# Antibody Fv variants against PilT

The target is the twitching motility protein PilT from Pseudomonadota.

Target sequence: MNYLLDTHTFLWAAFSPNKLSAKAREAIRLAENQVSVSSVSFWEISLKYTLGKIELSNCTPADMPDIATQMGIEIVQLGAQETASFYQLPKVAHKDPFDRMIIWQAIQQQRILVSKDANFPEYRQFGLKVLW

Starting Fv, numbered sequentially along each chain: VH: EVQLVQSGAEVKKPGSSVKVSCKASGYTFTDHYISWVRQAPGQGLEWMGEINPEEDYAYYAQKFQGRVTITADESTSTAYMELSSLRSEDTAVYYCARISDEGYEWLDYWGQGTLVTVSS VL: NFMLTQPHSVSESPGKTVTISCTRSSGNGKFLDVQWYQQRPGSAPTTVIYRNNRRPSGVPDRFSGSIDSSSNSASLTISGLKTEDEADYYCQSFDPFLDTIVFGGGTKLTVL

The predicted pose of the binder on its target:
Amino acid sequence: MNYLLDTHTFLWAAFSPNKLSAKAREAIRLAENQVSVSSVSFWEISLKYTLGKIELSNCTPADMPDIATQMGIEIVQLGAQETASFYQLPKVAHKDPFDRMIIWQAIQQQRILVSKDANFPEYRQFGLKVLW
Amino acid sequence: EVQLVQSGAEVKKPGSSVKVSCKASGYTFTDHYISWVRQAPGQGLEWMGEINPEEDYAYYAQKFQGRVTITADESTSTAYMELSSLRSEDTAVYYCARISDEGYEWLDYWGQGTLVTVSS
Amino acid sequence: NFMLTQPHSVSESPGKTVTISCTRSSGNGKFLDVQWYQQRPGSAPTTVIYRNNRRPSGVPDRFSGSIDSSSNSASLTISGLKTEDEADYYCQSFDPFLDTIVFGGGTKLTVL
């Protein structure tokens, strides 16, 4: 199975796995699964860190790519064509632009998004697969 | 006040099983994982596994996979650890401990320990 | 897939200061989030430091923790040593690759 973690799921896998559901935690820990995180998540972490909205006690956002690599998590880069095509993702009531870009990557790359966010299942009608 | 109270000491023969209980009080049982840690005589602490009591779903250290079963009973606020196919090297004090909701896998409260002695 | 290495024993006189090290073996990360537990003989462990340098309520401020990222190590420092500080001390971290809690081997502190 090919999984893409949203930003909170990545942070919980690294620092607080007790906040993951059983399904999410097993999806991440099973060796046969391919688990990934988007570079968009690193941008989100970096921005929110400077705004004081995320606390990192013993590291900085600059450490997040190395933490992903140490965990065996693939880093998904944000390509120009993928970014430019984002306008094709239909609007819903409200969504964070980081979330919507990560959702678009999951759809375009046919990855299962691992997320607790109750608003993400609404994107299933556009091809999103969600696990929690 | 948070408390974890474990079942009493046990003496077991090789090849048998032991099941240790850990009764939690002073908090909402399903809000925290319970971890199991053992300590052989004169040795250090060794993590065995933990349980998500809300989903009744357990995670095991690779060394113990296949021999340990960790369960929870929400109705009694009690976690259990069962270790099968006991050998003399399984003689140890077995602790349950609560995982803090502050993250970082901090074991914030510990049970008193249960001595399990495996001898013929 | 890492180990936490502690000295087997340390000793120091009452009123003095001791430092107990905890070094992460192997791997390429500087990331080390450490809890420290005190275990007196015959008793369950109790937390003296969590998240590298924080003290739970009731732990005296003579207990302190630190991280040295250049040596990939953590330290527990106990100042103003008292005879009641004589105990075994364990560091503990989480390995997110193995999804496993890891303990150091423990350090026996003797207060002479």

All structures and outcomes here are computed predictions, plausible but untested by experiment.

## Light-chain D99→N

Can an amide replace this CDR-L3 carboxylate?

The calculation strongly disfavors D99→N. In the starting design, the initial baseline, light-chain D99 forms salt bridges with target R25 and R29. The candidate cannot be placed reliably on the target, but since asparagine is similar in size, the lost charge is a likely cause.

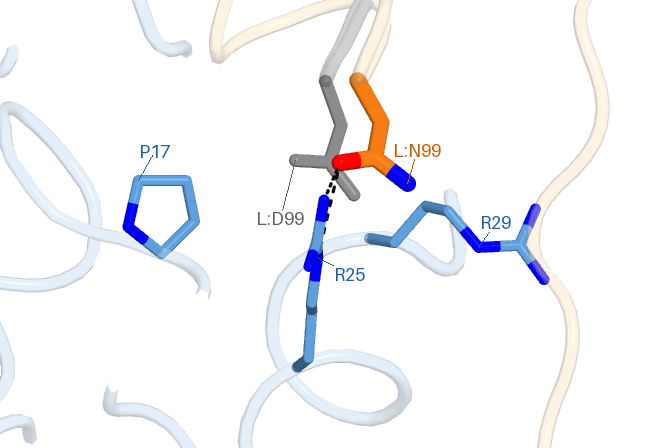
Light-chain D99→N with target P17, R25 and R29, showing the old side chain in gray, the new in orange and target residues in blue. In every panel, a dashed line is a polar contact in that particular model; the text goes by what most predictions agree on, which may be fewer bonds.

## Light-chain P96→W

What happens when tryptophan replaces this CDR-L3 proline?

P96→W is heavily disfavored. Proline rests against target A14 and M71, whereas the candidate has no dependable modelled position. A bulky indole may not fit here, or the loop may need proline's rigidity.

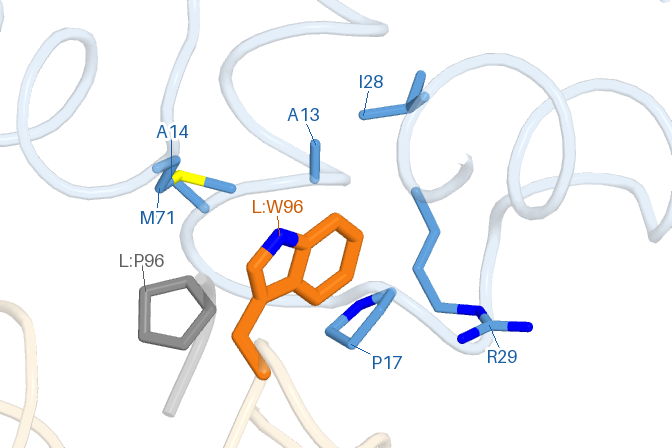
Light-chain P96→W with target A13, A14, P17 and M71.

## Heavy-chain E55→I

How does isoleucine fare at this CDR-H2 position?

E55→I is disfavored by a wide margin. The glutamate lies against target S21 and A22 and hydrogen-bonds to the A22 backbone. Isoleucine's side chain cannot make that bond, a possible explanation, although the candidate's structure is too uncertain to interpret.

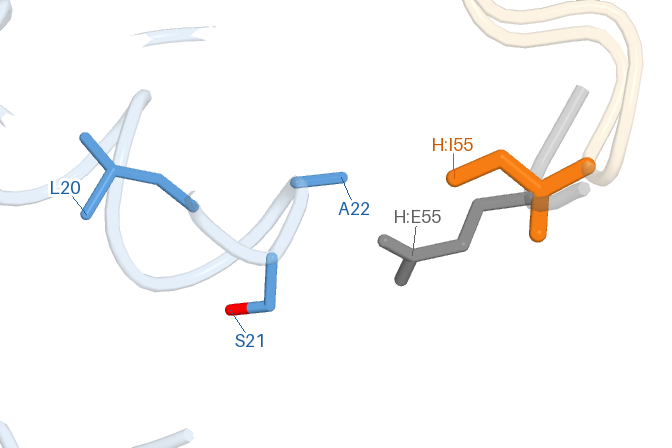
Heavy-chain E55→I with target L20, S21 and A22.

## Light-chain P96→L

Does leucine suit the CDR-L3 proline site?

The calculation strongly disfavors P96→L. Proline's fit against target A14 and M71 gives way to an unreliable model of the complex. With two larger hydrophobic residues faring badly, compactness or backbone constraint seems to matter more than added nonpolar surface.

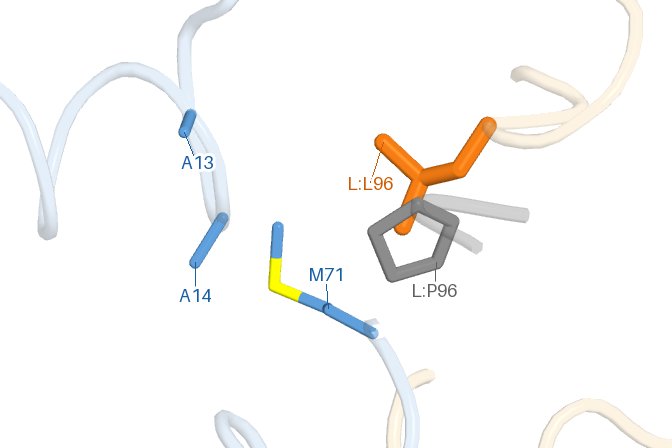
Light-chain P96→L with target A13, A14 and M71.

## Light-chain L32→R

What follows from putting arginine here in CDR-L1?

L32→R is disfavored, so the starting design remains the baseline. Leucine's backbone hydrogen bond to target N58 is replaced by arginine's contact with target F15, and light-chain F31 loses touch with target C59. The long, charged side chain may displace the loop, which would explain the loss of a backbone bond.

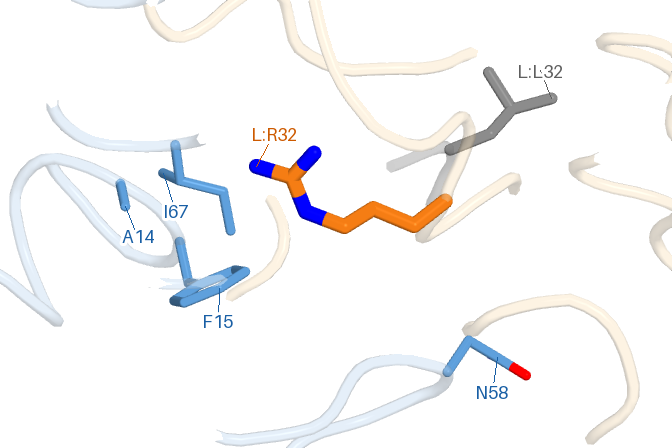
Light-chain L32→R with target A14, F15, N58 and I67.

## Heavy-chain I99→L

Does exchanging isomers in CDR-H3 make a difference?

The calculation favors I99→L, and this candidate becomes the baseline. Both residues sit against target N18, so the contacts do not explain the gain. Leucine branches farther from the backbone and may be easier for the loop to accommodate.

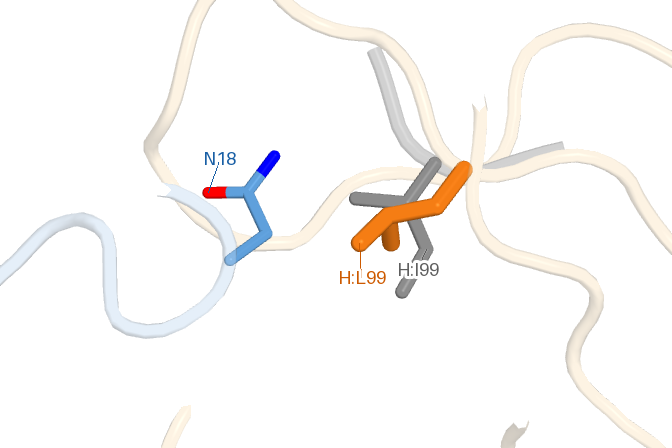
Heavy-chain I99→L with target N18.

## Light-chain F31→L

How does leucine compare with this CDR-L1 aromatic residue?

F31→L is favored and joins the baseline. Although phenylalanine touches the target in the starting design, it has no consistent contact once heavy-chain I99→L is present. Leucine's backbone hydrogen-bonds to target N58, light-chain K30 gains a bond to the N58 backbone, and light-chain L32 meets target C59. The smaller side chain probably helps the whole loop settle.

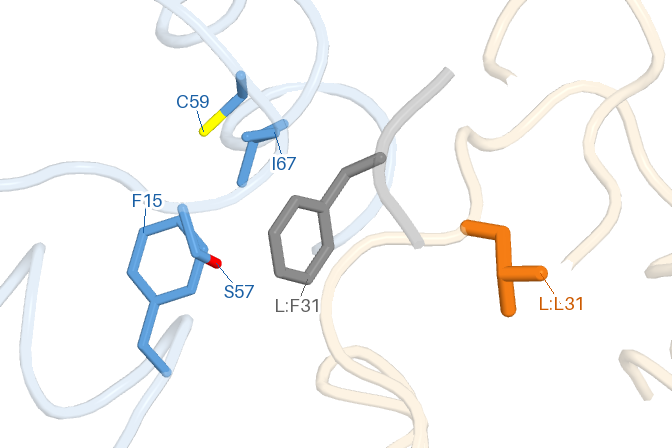
Light-chain F31→L with target F15, S57, C59 and I67.

## Light-chain K30→Y

What if the neighboring lysine becomes tyrosine?

K30→Y is strongly disfavored. Lysine touches target N58, bonds to its backbone and forms a salt bridge with target D63. Tyrosine instead hydrogen-bonds to target D63 and D66 and lies against both and target I67, while light-chain L32 loses target C59. The new contacts apparently cannot repay the lost charge pair and loop contacts.

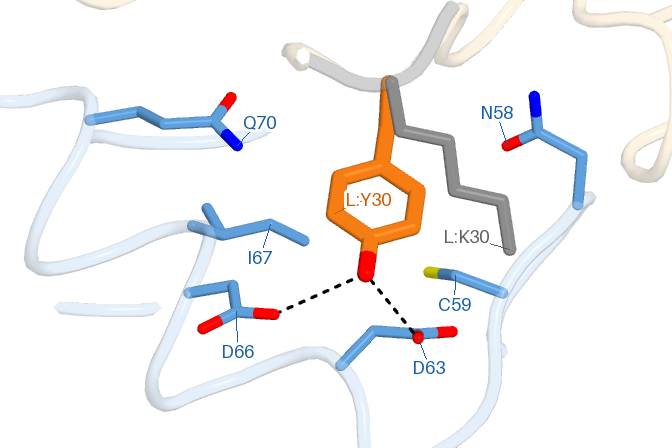
Light-chain K30→Y with target N58, C59, D63, D66 and I67.

## Heavy-chain Y57→N

How does asparagine fare in place of this CDR-H2 tyrosine?

The calculation heavily disfavors Y57→N. Tyrosine covers A22 and E26 on a target helix and hydrogen-bonds to E26. Asparagine retains only the A22 contact, presumably for lack of reach. A new bond between heavy-chain Y33 and target R25 does not appear to compensate.

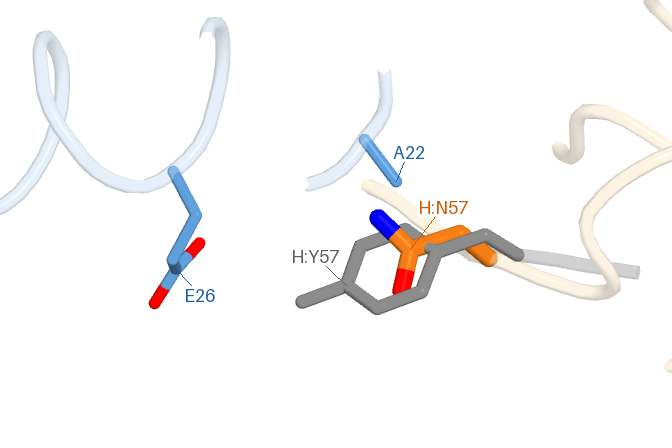
Heavy-chain Y57→N with target A22 and E26.

## Light-chain D99→T

What does threonine do at the CDR-L3 aspartate site?

D99→T is sharply disfavored. Threonine touches target P17, but the salt bridges to target R25 and R29 vanish. Contacts shift elsewhere too: heavy-chain Y57 and Y59 lose packing against target E26 and R29, and heavy-chain Y104 replaces light-chain D33 as a partner of target S57. Both neutral replacements thus suggest a need for negative charge.

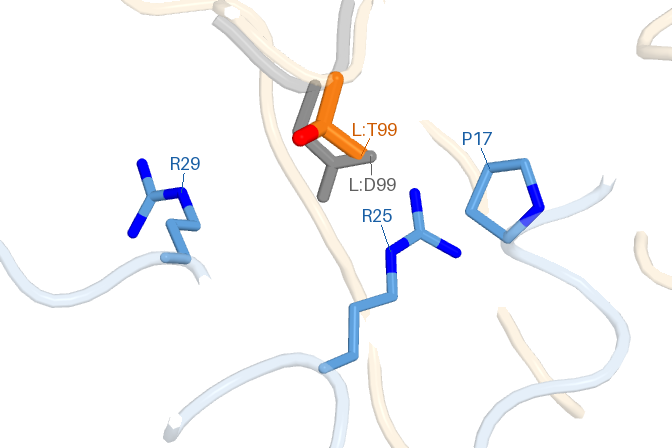
Light-chain D99→T with target P17, R25 and R29.

## Heavy-chain Y57→S

Can serine's hydroxyl stand in for tyrosine's?

Y57→S is disfavored relative to the baseline. Serine only grazes target A22 and loses target E26, while heavy-chain Y33 again bonds to target R25. Both short replacements point to the value of the ring's reach, though the contacts do not explain why serine costs less than asparagine.

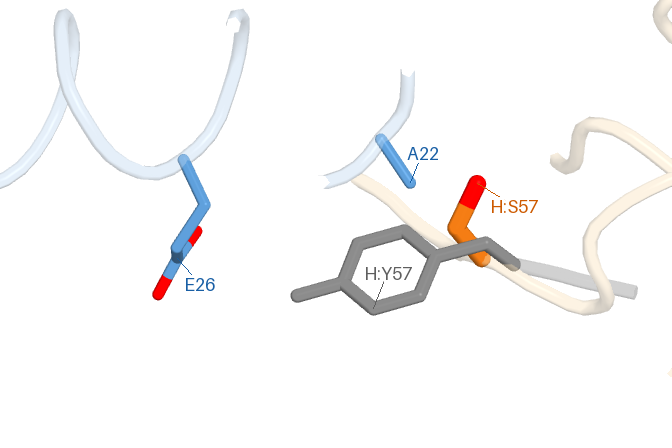
Heavy-chain Y57→S with target A22 and E26.

## Light-chain R51→E

What comes of reversing this CDR-L2 charge?

The calculation disfavors R51→E. Arginine, salt-bridged to target E55 in the starting design, only brushes target E55 and S57 in the baseline. Glutamate makes no lasting contact and may be repelled by target E55. Heavy-chain Y104 also trades hydrogen bonds with target F15 and S16 for one with S57, which loses its bond to light-chain D33.

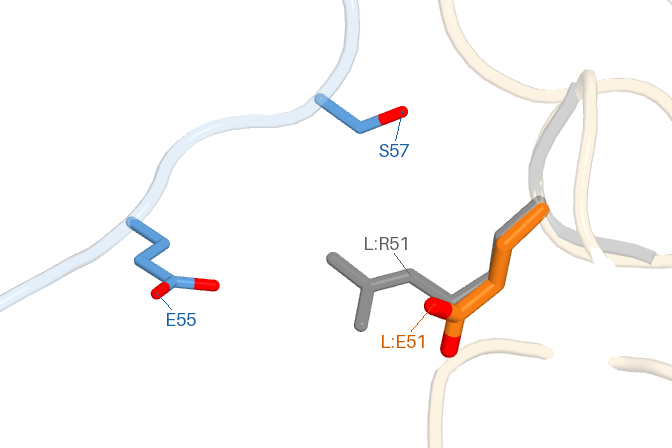
Light-chain R51→E with target E55 and S57.

## Light-chain F94→S

How does a small polar residue compare with this CDR-L3 phenylalanine?

F94→S is disfavored by a large margin. The ring leans on target P17, whereas serine finds no stable partner. Despite new CDR-H3 contacts with target S16 and S57, heavy-chain Y57, Y59 and Y104 lose interactions with target E26, R29 and F15, respectively. Aromatic packing against proline may help orient the whole Fv.

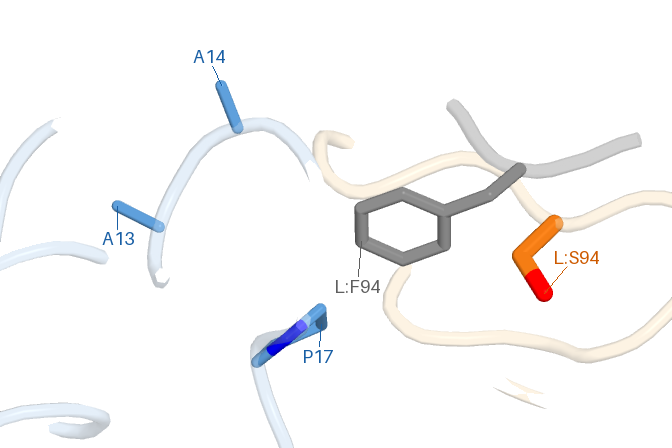
Light-chain F94→S with target A13, A14 and P17.

## Heavy-chain E105→G

What is the effect of removing this CDR-H3 side chain?

The calculation favors E105→G, and the mutation is kept. Glutamate touches target P17 and bonds to the target N18 backbone, while glycine has no persistent contact. Heavy-chain Y104 now lies against target S16 and P17, and the heavy-chain Y60 backbone bonds to target R29. In exchange, heavy-chain E55 loses packing against target S21 and A22, and heavy-chain S100 its bond to target N18. Glycine's flexibility may allow a better overall fit.

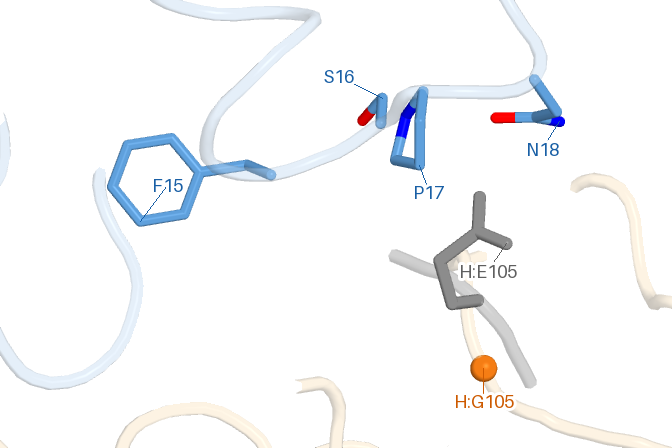
Heavy-chain E105→G with target F15, S16, P17 and N18.

## Heavy-chain I99→L + heavy-chain E105→G + light-chain F31→L

The best design overall carries these three mutations and is strongly favored over the start.

Final sequence: VH: EVQLVQSGAEVKKPGSSVKVSCKASGYTFTDHYISWVRQAPGQGLEWMGEINPEEDYAYYAQKFQGRVTITADESTSTAYMELSSLRSEDTAVYYCARLSDEGYGWLDYWGQGTLVTVSS VL: NFMLTQPHSVSESPGKTVTISCTRSSGNGKLLDVQWYQQRPGSAPTTVIYRNNRRPSGVPDRFSGSIDSSSNSASLTISGLKTEDEADYYCQSFDPFLDTIVFGGGTKLTVL

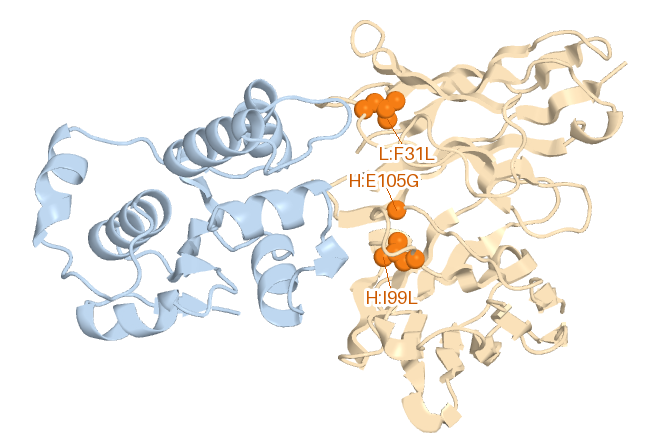
The final complex, with the target pale blue, the binder pale orange and side chains that differ from the start as orange spheres.

## What PilT wants from a binder

The predictions favor complementary charges: aspartate at light-chain 99 facing target R25 and R29, lysine at light-chain 30 facing target D63, and arginine over glutamate at light-chain 51. They also favor aromatic rings at light-chain 94, against target P17, and heavy-chain 57, where tyrosine reaches target E26. Compact light-chain P96 suits target A14 and M71, and heavy-chain E55 supplies a hydrogen bond to target A22.

Around these positions, the calculation prefers leucine at heavy-chain 99 and light-chain 31 and glycine at heavy-chain 105, probably for loop fit. It argues against neutralizing the charged contacts, shrinking the two aromatic anchors, enlarging light-chain 96 or placing arginine at light-chain 32.